The binder covered a surface of an ACT domain-containing protein from Clostridium where a helix lies beside an exposed β-strand edge, presenting both hydrophobic and charged side chains.

Target sequence: MEKVVNVNFNQGMDSMVRVLNYLRRKEIDVKSVNMEKVNGNDITVSISFHESVSEDKILSHFRKLYDVKDIQMM

Starting 75-residue minibinder: SRERYFMQFENLSELAWFVAEIVGVKHFKRIIKMLEDMAEEEEDKEEKKLIKQDVKTYKEVLEEYKKEKGVSDEN

Structure prediction before any mutation:
């Protein structure tokens, strides 16, 4: 079963780019992204990870990221 | 006023293209500059190298995106 995280980013697309590139550099396998964009600067993103990715690893990385305003495991 | 996007990506080029389509060339160039600055500020040599590879990928996507859309650097 895939793991899904809902994320609000502090700096919109710039934050999303930094975070997704970071996850990729850390070899955290992102499966898909579902994004809702409101008024240009506020974005809410659901990031789906392959089931092999540890929930603890996901949360530990996201908690360290300045770009992440809010995070919720689904 | 709500825009929704779904992407599945297997590589950084696909993510970069998705970003270019959402933000447009002008903002995408600012993102490339942001990534260049991140690489310059990174002290770890291996991480710096990986960030520079990201920059190269984004620059290649920018050129392909401009060709496909018929857009100049001034957009």

The binder's strand paired with the target backbone at Val33, Met35 and Lys37. Its first two helices covered target Met13, Val17 and Leu20, while its third met target Asn21 and Arg25. Each round mutated the best design so far, termed the parent sequence. All structures and effects on binding described here were computed, and none was tested experimentally.

## Round 1: L35K

The L35K mutation was predicted to compromise affinity severely. Leu35, in the binder's second helix, had only grazed target Val17 and Asn21, yet with lysine no reliable complex could be modeled. A charge may have been poorly tolerated beside the hydrophobic patch or within the binder's own core. The mutation was discarded.

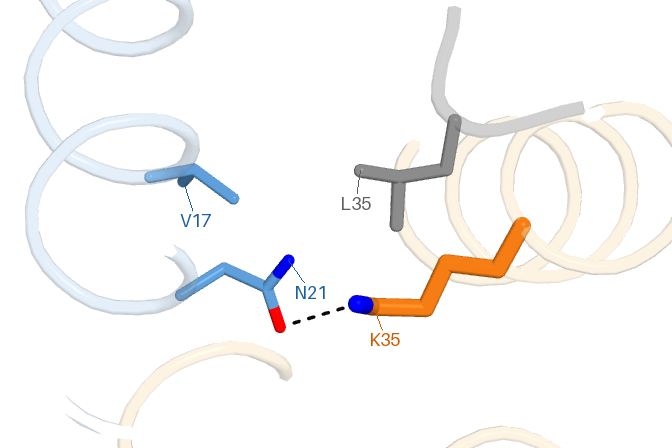
L35K beside target Val17 and Asn21, with the old side chain in gray, the new one in orange and target residues in blue. Dashes in these pictures mark polar contacts in a single prediction; a bond that most other predictions lack is treated as absent in the text.

## Round 2: M7Y, F9L, L12V and Y58F

Given M7Y, F9L, L12V and Y58F, binding was expected to be greatly diminished. Binder positions 7 and 12 kept their contacts, but Leu9 only brushed target Val30 and Val33, against which phenylalanine had packed. Binder Phe58, lacking a hydroxyl, lost the hydrogen bond and packing with target Asn21. Either loss could have contributed, and the parent sequence was retained.

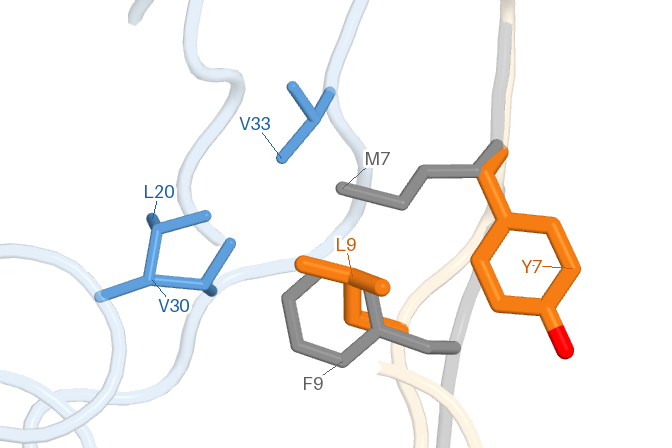
F9L and M7Y with target Leu20, Val30 and Val33.

## Round 3: I31N

Carrying I31N, the binder was predicted to bind far worse than the parent sequence. Ile31, in its second helix, had rested on target Val17, and the variant could not be placed with confidence. A polar amide probably made a poor partner for that nonpolar surface, and isoleucine was kept.

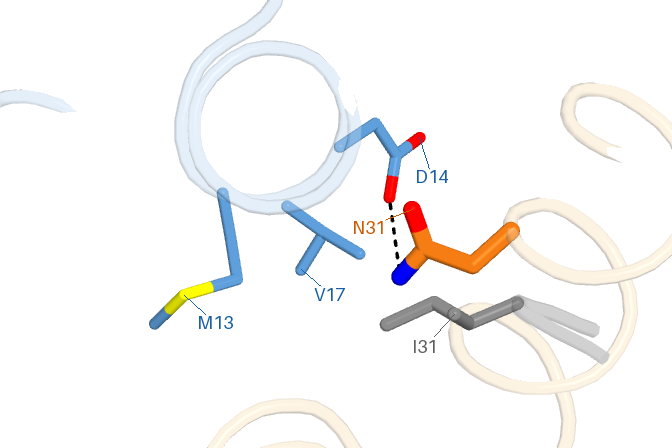
I31N with target Met13, Asp14 and Val17.

## Round 4: V23I

The computed change in binding for V23I was a large decrease. This first-helix position still touched target Met13, but binder Val19 no longer did. Target Asp14 exchanged a hydrogen bond with binder His27 for a salt bridge with binder Arg30. The added bulk may have displaced a snug arrangement of helices, and valine stayed.

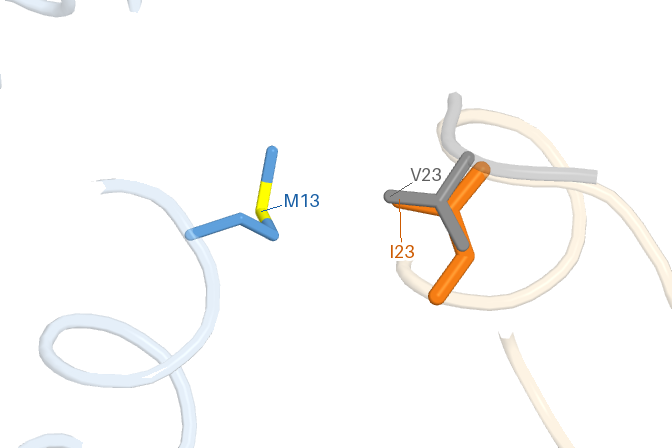
V23I with target Met13.

## Round 5: I51V

I51V moved predicted binding upward. Both side chains packed against target Arg25 from the third helix. Elsewhere, binder Glu10 gained a backbone hydrogen bond to target Arg24 and binder Glu47 a salt bridge to target Lys26, while binder Met34 left target Val17. The smaller residue perhaps let the binder settle differently. This variant became the parent sequence.

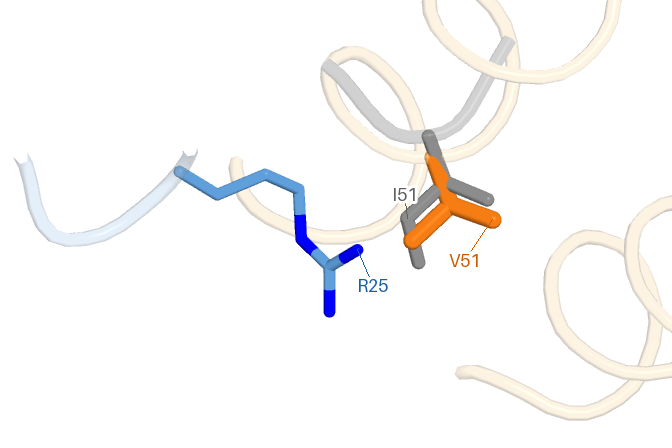
I51V with target Arg25.

## Round 6: F6H

F6H was introduced, with essentially no change in predicted binding. On the binder's strand, phenylalanine had lain against target Ser32 and Asn34, whereas histidine packed against the latter and hydrogen-bonded to it. This polar contact may have offset the reduced packing and the loss of binder Glu10's bond to target Arg24. The mutation was not adopted.

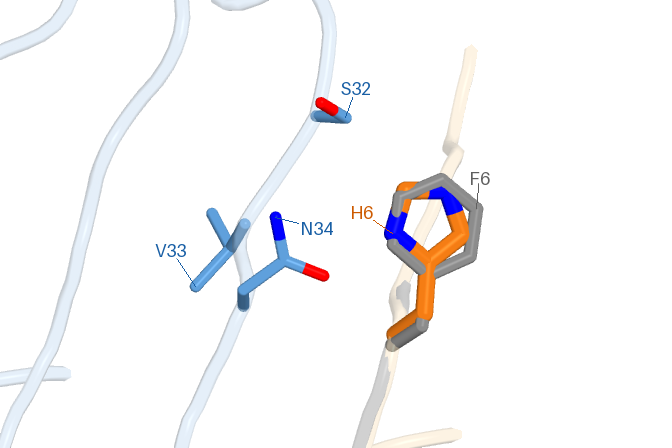
F6H with target Ser32, Val33 and Asn34.

## Round 7: E3N, I22V, E47M and D54E

Together, E3N, I22V, E47M and D54E compromised predicted affinity. Binder Asn3 preserved backbone pairing, and binder Val22 still met target Met13 and Met35. Neutral Met47 gave up the binder's salt bridges from that position to target Arg25 and Lys26. Binder Glu54 reached target Asn21, against which binder Tyr58 ceased to pack. No single cause could be separated, and the set was dropped.

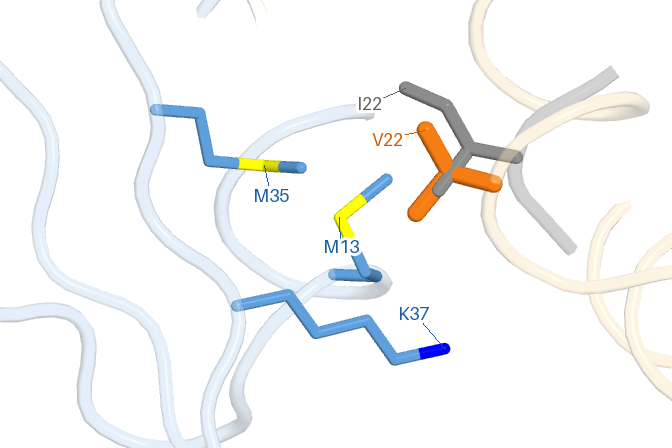
I22V with target Met13, Met35 and Lys37.

## Round 8: M7L and F9Y

Given M7L and F9Y, binding was expected to improve. Binder Leu7 kept the backbone hydrogen bond to target Val33, and Tyr9, in the following loop, kept an aromatic ring against target Val30. Neither still packed against target Val33, so the contacts did not explain the gain. Both mutations entered the parent sequence.

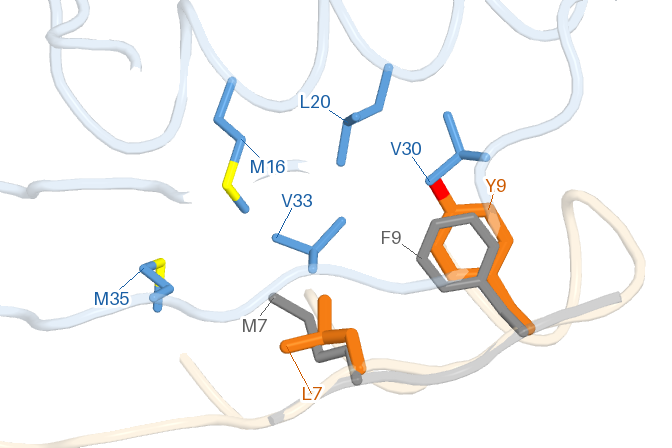
M7L and F9Y with target Met16, Leu20, Val30, Val33 and Met35.

## Round 9: R4K, Y5I, F6H and L12Q

Carrying R4K, Y5I, F6H and L12Q, the binder was predicted to bind worse. On its strand, Lys4 lacked arginine's salt bridge to target Glu36, and Ile5 lacked tyrosine's packing against target Lys37. New hydrogen bonds from binder His6 and Gln12 to target Asn34 and Asn21, respectively, apparently did not compensate. The parent sequence stood.

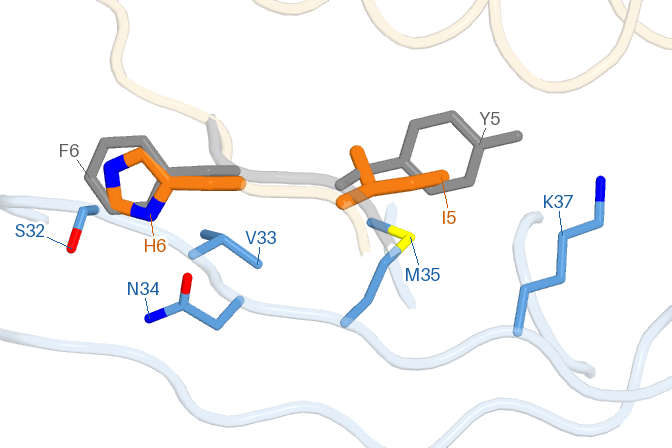
Y5I and F6H with target Ser32, Asn34, Met35 and Lys37.

## Round 10: D54E

The computed change in binding for D54E was negligible. The longer acid kept the salt bridge to target Arg25 and added a hydrogen bond to target Asn21. Losses elsewhere may have balanced this, including binder Tyr58's packing against that asparagine and binder Glu47's bridge to target Lys26. The parent sequence was unchanged.

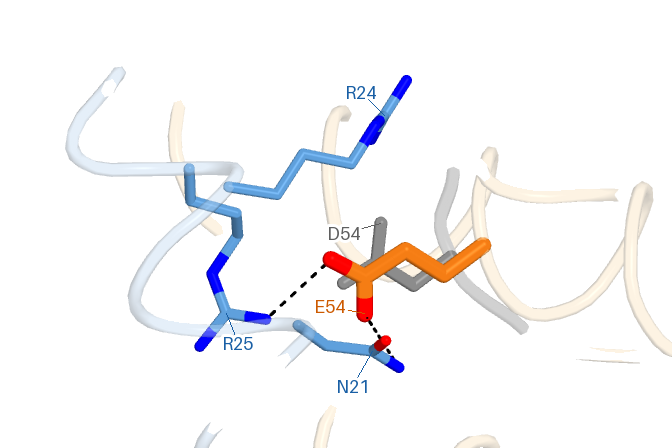
D54E with target Asn21, Arg24 and Arg25.

## Round 11: R2N, N11S, W17Y and V51I

R2N, N11S, W17Y and V51I moved predicted binding in neither direction appreciably. Binder Asn2 replaced a salt bridge to target Glu36 with a hydrogen bond, while binder positions 11 and 17 had little or no target contact. Restored Ile51 still met target Arg25, and any cost of undoing round 5 may have been masked by the other mutations. None was carried forward.

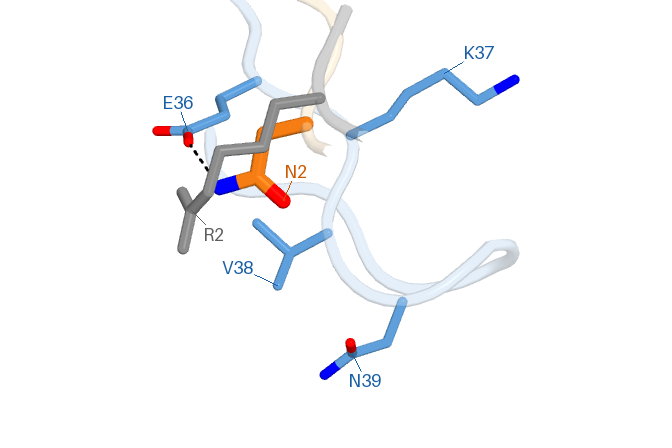
R2N with target Glu36, Lys37, Val38 and Asn39.

## Round 12: F6L, L12G, E47M and D54L

F6L, L12G, E47M and D54L were introduced, and the predicted outcome was a steep decline in binding. No dependable bound arrangement emerged. The set removed both acids paired with target Arg25, the ring over target Ser32 and Asn34, and the leucine against target Arg24. Glycine may also have destabilized the binder's first helix. All four were rejected.

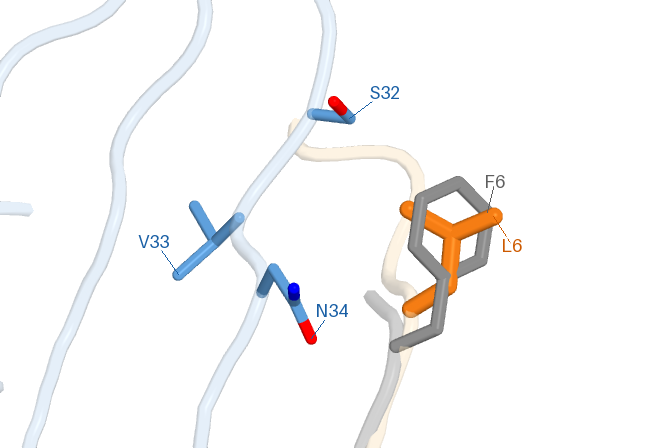
F6L with target Ser32, Val33 and Asn34.

## Round 13: F6H, N11S, M38Q and D54E

The F6H, N11S, M38Q and D54E mutations boosted predicted affinity. Binder His6 hydrogen-bonded to target Asn34, Gln38 preserved the second helix's contact with target Arg18, and binder Glu54 spanned target Asn21 and Arg25. Binder Leu35 now packed against target Val17, and binder Glu47 and Leu50 against target Arg25, while binder Ser11 remained peripheral.

F6H and D54E had each been neutral in earlier backgrounds, suggesting a role for M38Q or for the combination, but these possibilities were not separated. All four joined the parent sequence.

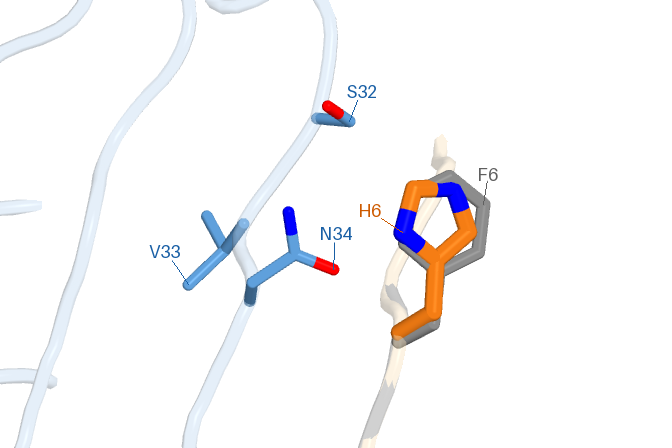
F6H with target Ser32, Val33 and Asn34.

## Round 14: E3D, L7I, I22T and Y58V

Given E3D, L7I, I22T and Y58V, binding was expected to be sharply diminished, and the complex became uncertain. Binder positions 3 and 7 had supplied backbone pairing. Binder Ile22 had covered target Met13 and Met35, and binder Tyr58 target Val17 and Asn21. Smaller replacements at these last two positions plausibly weakened the packing, although neither was isolated. The set was discarded.

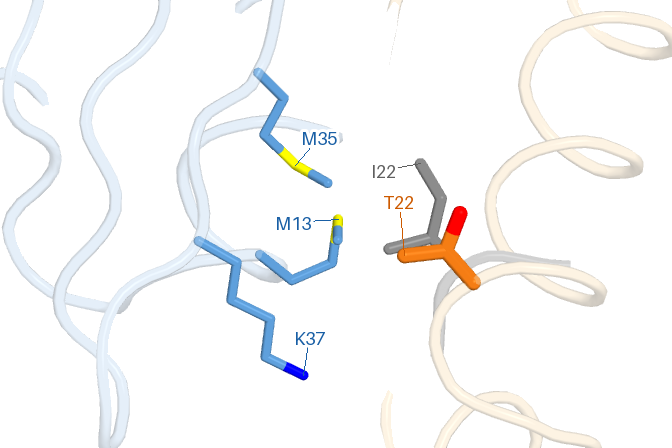
I22T with target Met13, Met35 and Lys37.

## Round 15: R4N, H27Y, E54Q and Y58Q

Carrying R4N, H27Y, E54Q and Y58Q, the binder was predicted to bind far worse and had no reliable placement. Its Arg4 and Glu54 had formed salt bridges with target Glu36 and Arg25, which neutral amides cannot reproduce. Its His27 and Tyr58 had hydrogen-bonded to target Asp14 and Asn21. Disturbing these dispersed contacts together was probably too costly, and the parent sequence remained.

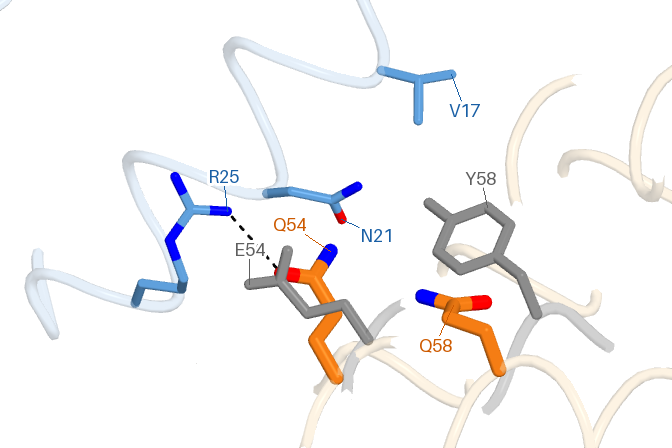
E54Q and Y58Q with target Val17, Asn21 and Arg25.

## Round 16: E47K

The computed change in binding for E47K was essentially nil. Lysine removed a salt bridge and placed a positive charge near target Arg25, which would ordinarily be unfavorable. Solvent may have screened the repulsion, or binder Glu54 may have sufficed as the arginine's partner. The mutation was not kept.

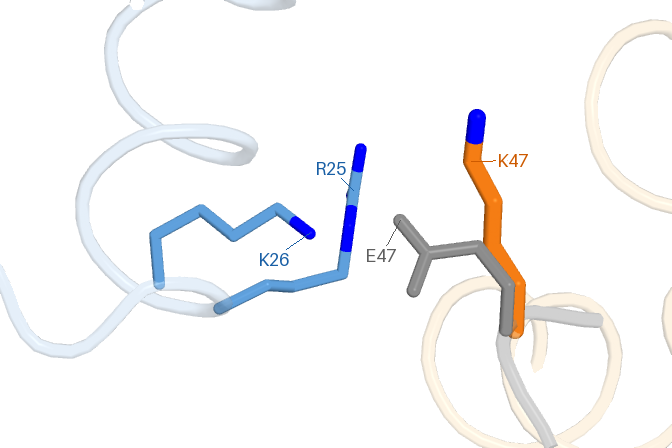
E47K with target Arg25 and Lys26.

## The resulting design and the target's preferences

The best design came from round 13 and carried F6H, M7L, F9Y, N11S, M38Q, I51V and D54E. It was predicted to bind far better than the starting design, with a confidently modeled interface.

Final sequence: SRERYHLQYESLSELAWFVAEIVGVKHFKRIIKMLEDQAEEEEDKEEKKLVKQEVKTYKEVLEEYKKEKGVSDEN

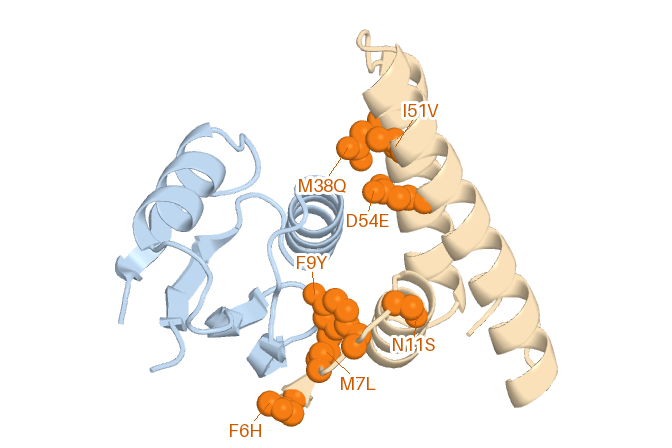
The final complex, with the target in pale blue, the binder in pale orange and side chains that differ from the start as orange spheres.

The predictions favored a binder strand whose positions 3, 5 and 7 paired with the backbone of target Lys37, Met35 and Val33. The best design held Arg4 opposite target Glu36, together with Tyr5, Leu7 and an aromatic Tyr9 on the binder, while position 6 accepted phenylalanine or histidine.

Around target Met13 and Val17, the predictions favored closely fitted nonpolar residues: binder Ile22, Val23, Ile31 and Leu35. The clearest things to avoid, each shown by a single mutation, were extra bulk at 23, a polar amide at 31 and a positive charge at 35. Every set that replaced binder Leu12 or Tyr58 also lowered predicted binding, although neither position was changed alone.

At target Asn21 and Arg25, the favored binder combined a hydrogen-bonding tyrosine at 58, a compact valine at 51 and an acid at 54, whereas the acid at 47 appeared dispensable. Overall, the predictions favored preserving strand pairing and hydrophobic fit, with more freedom among the surrounding polar contacts.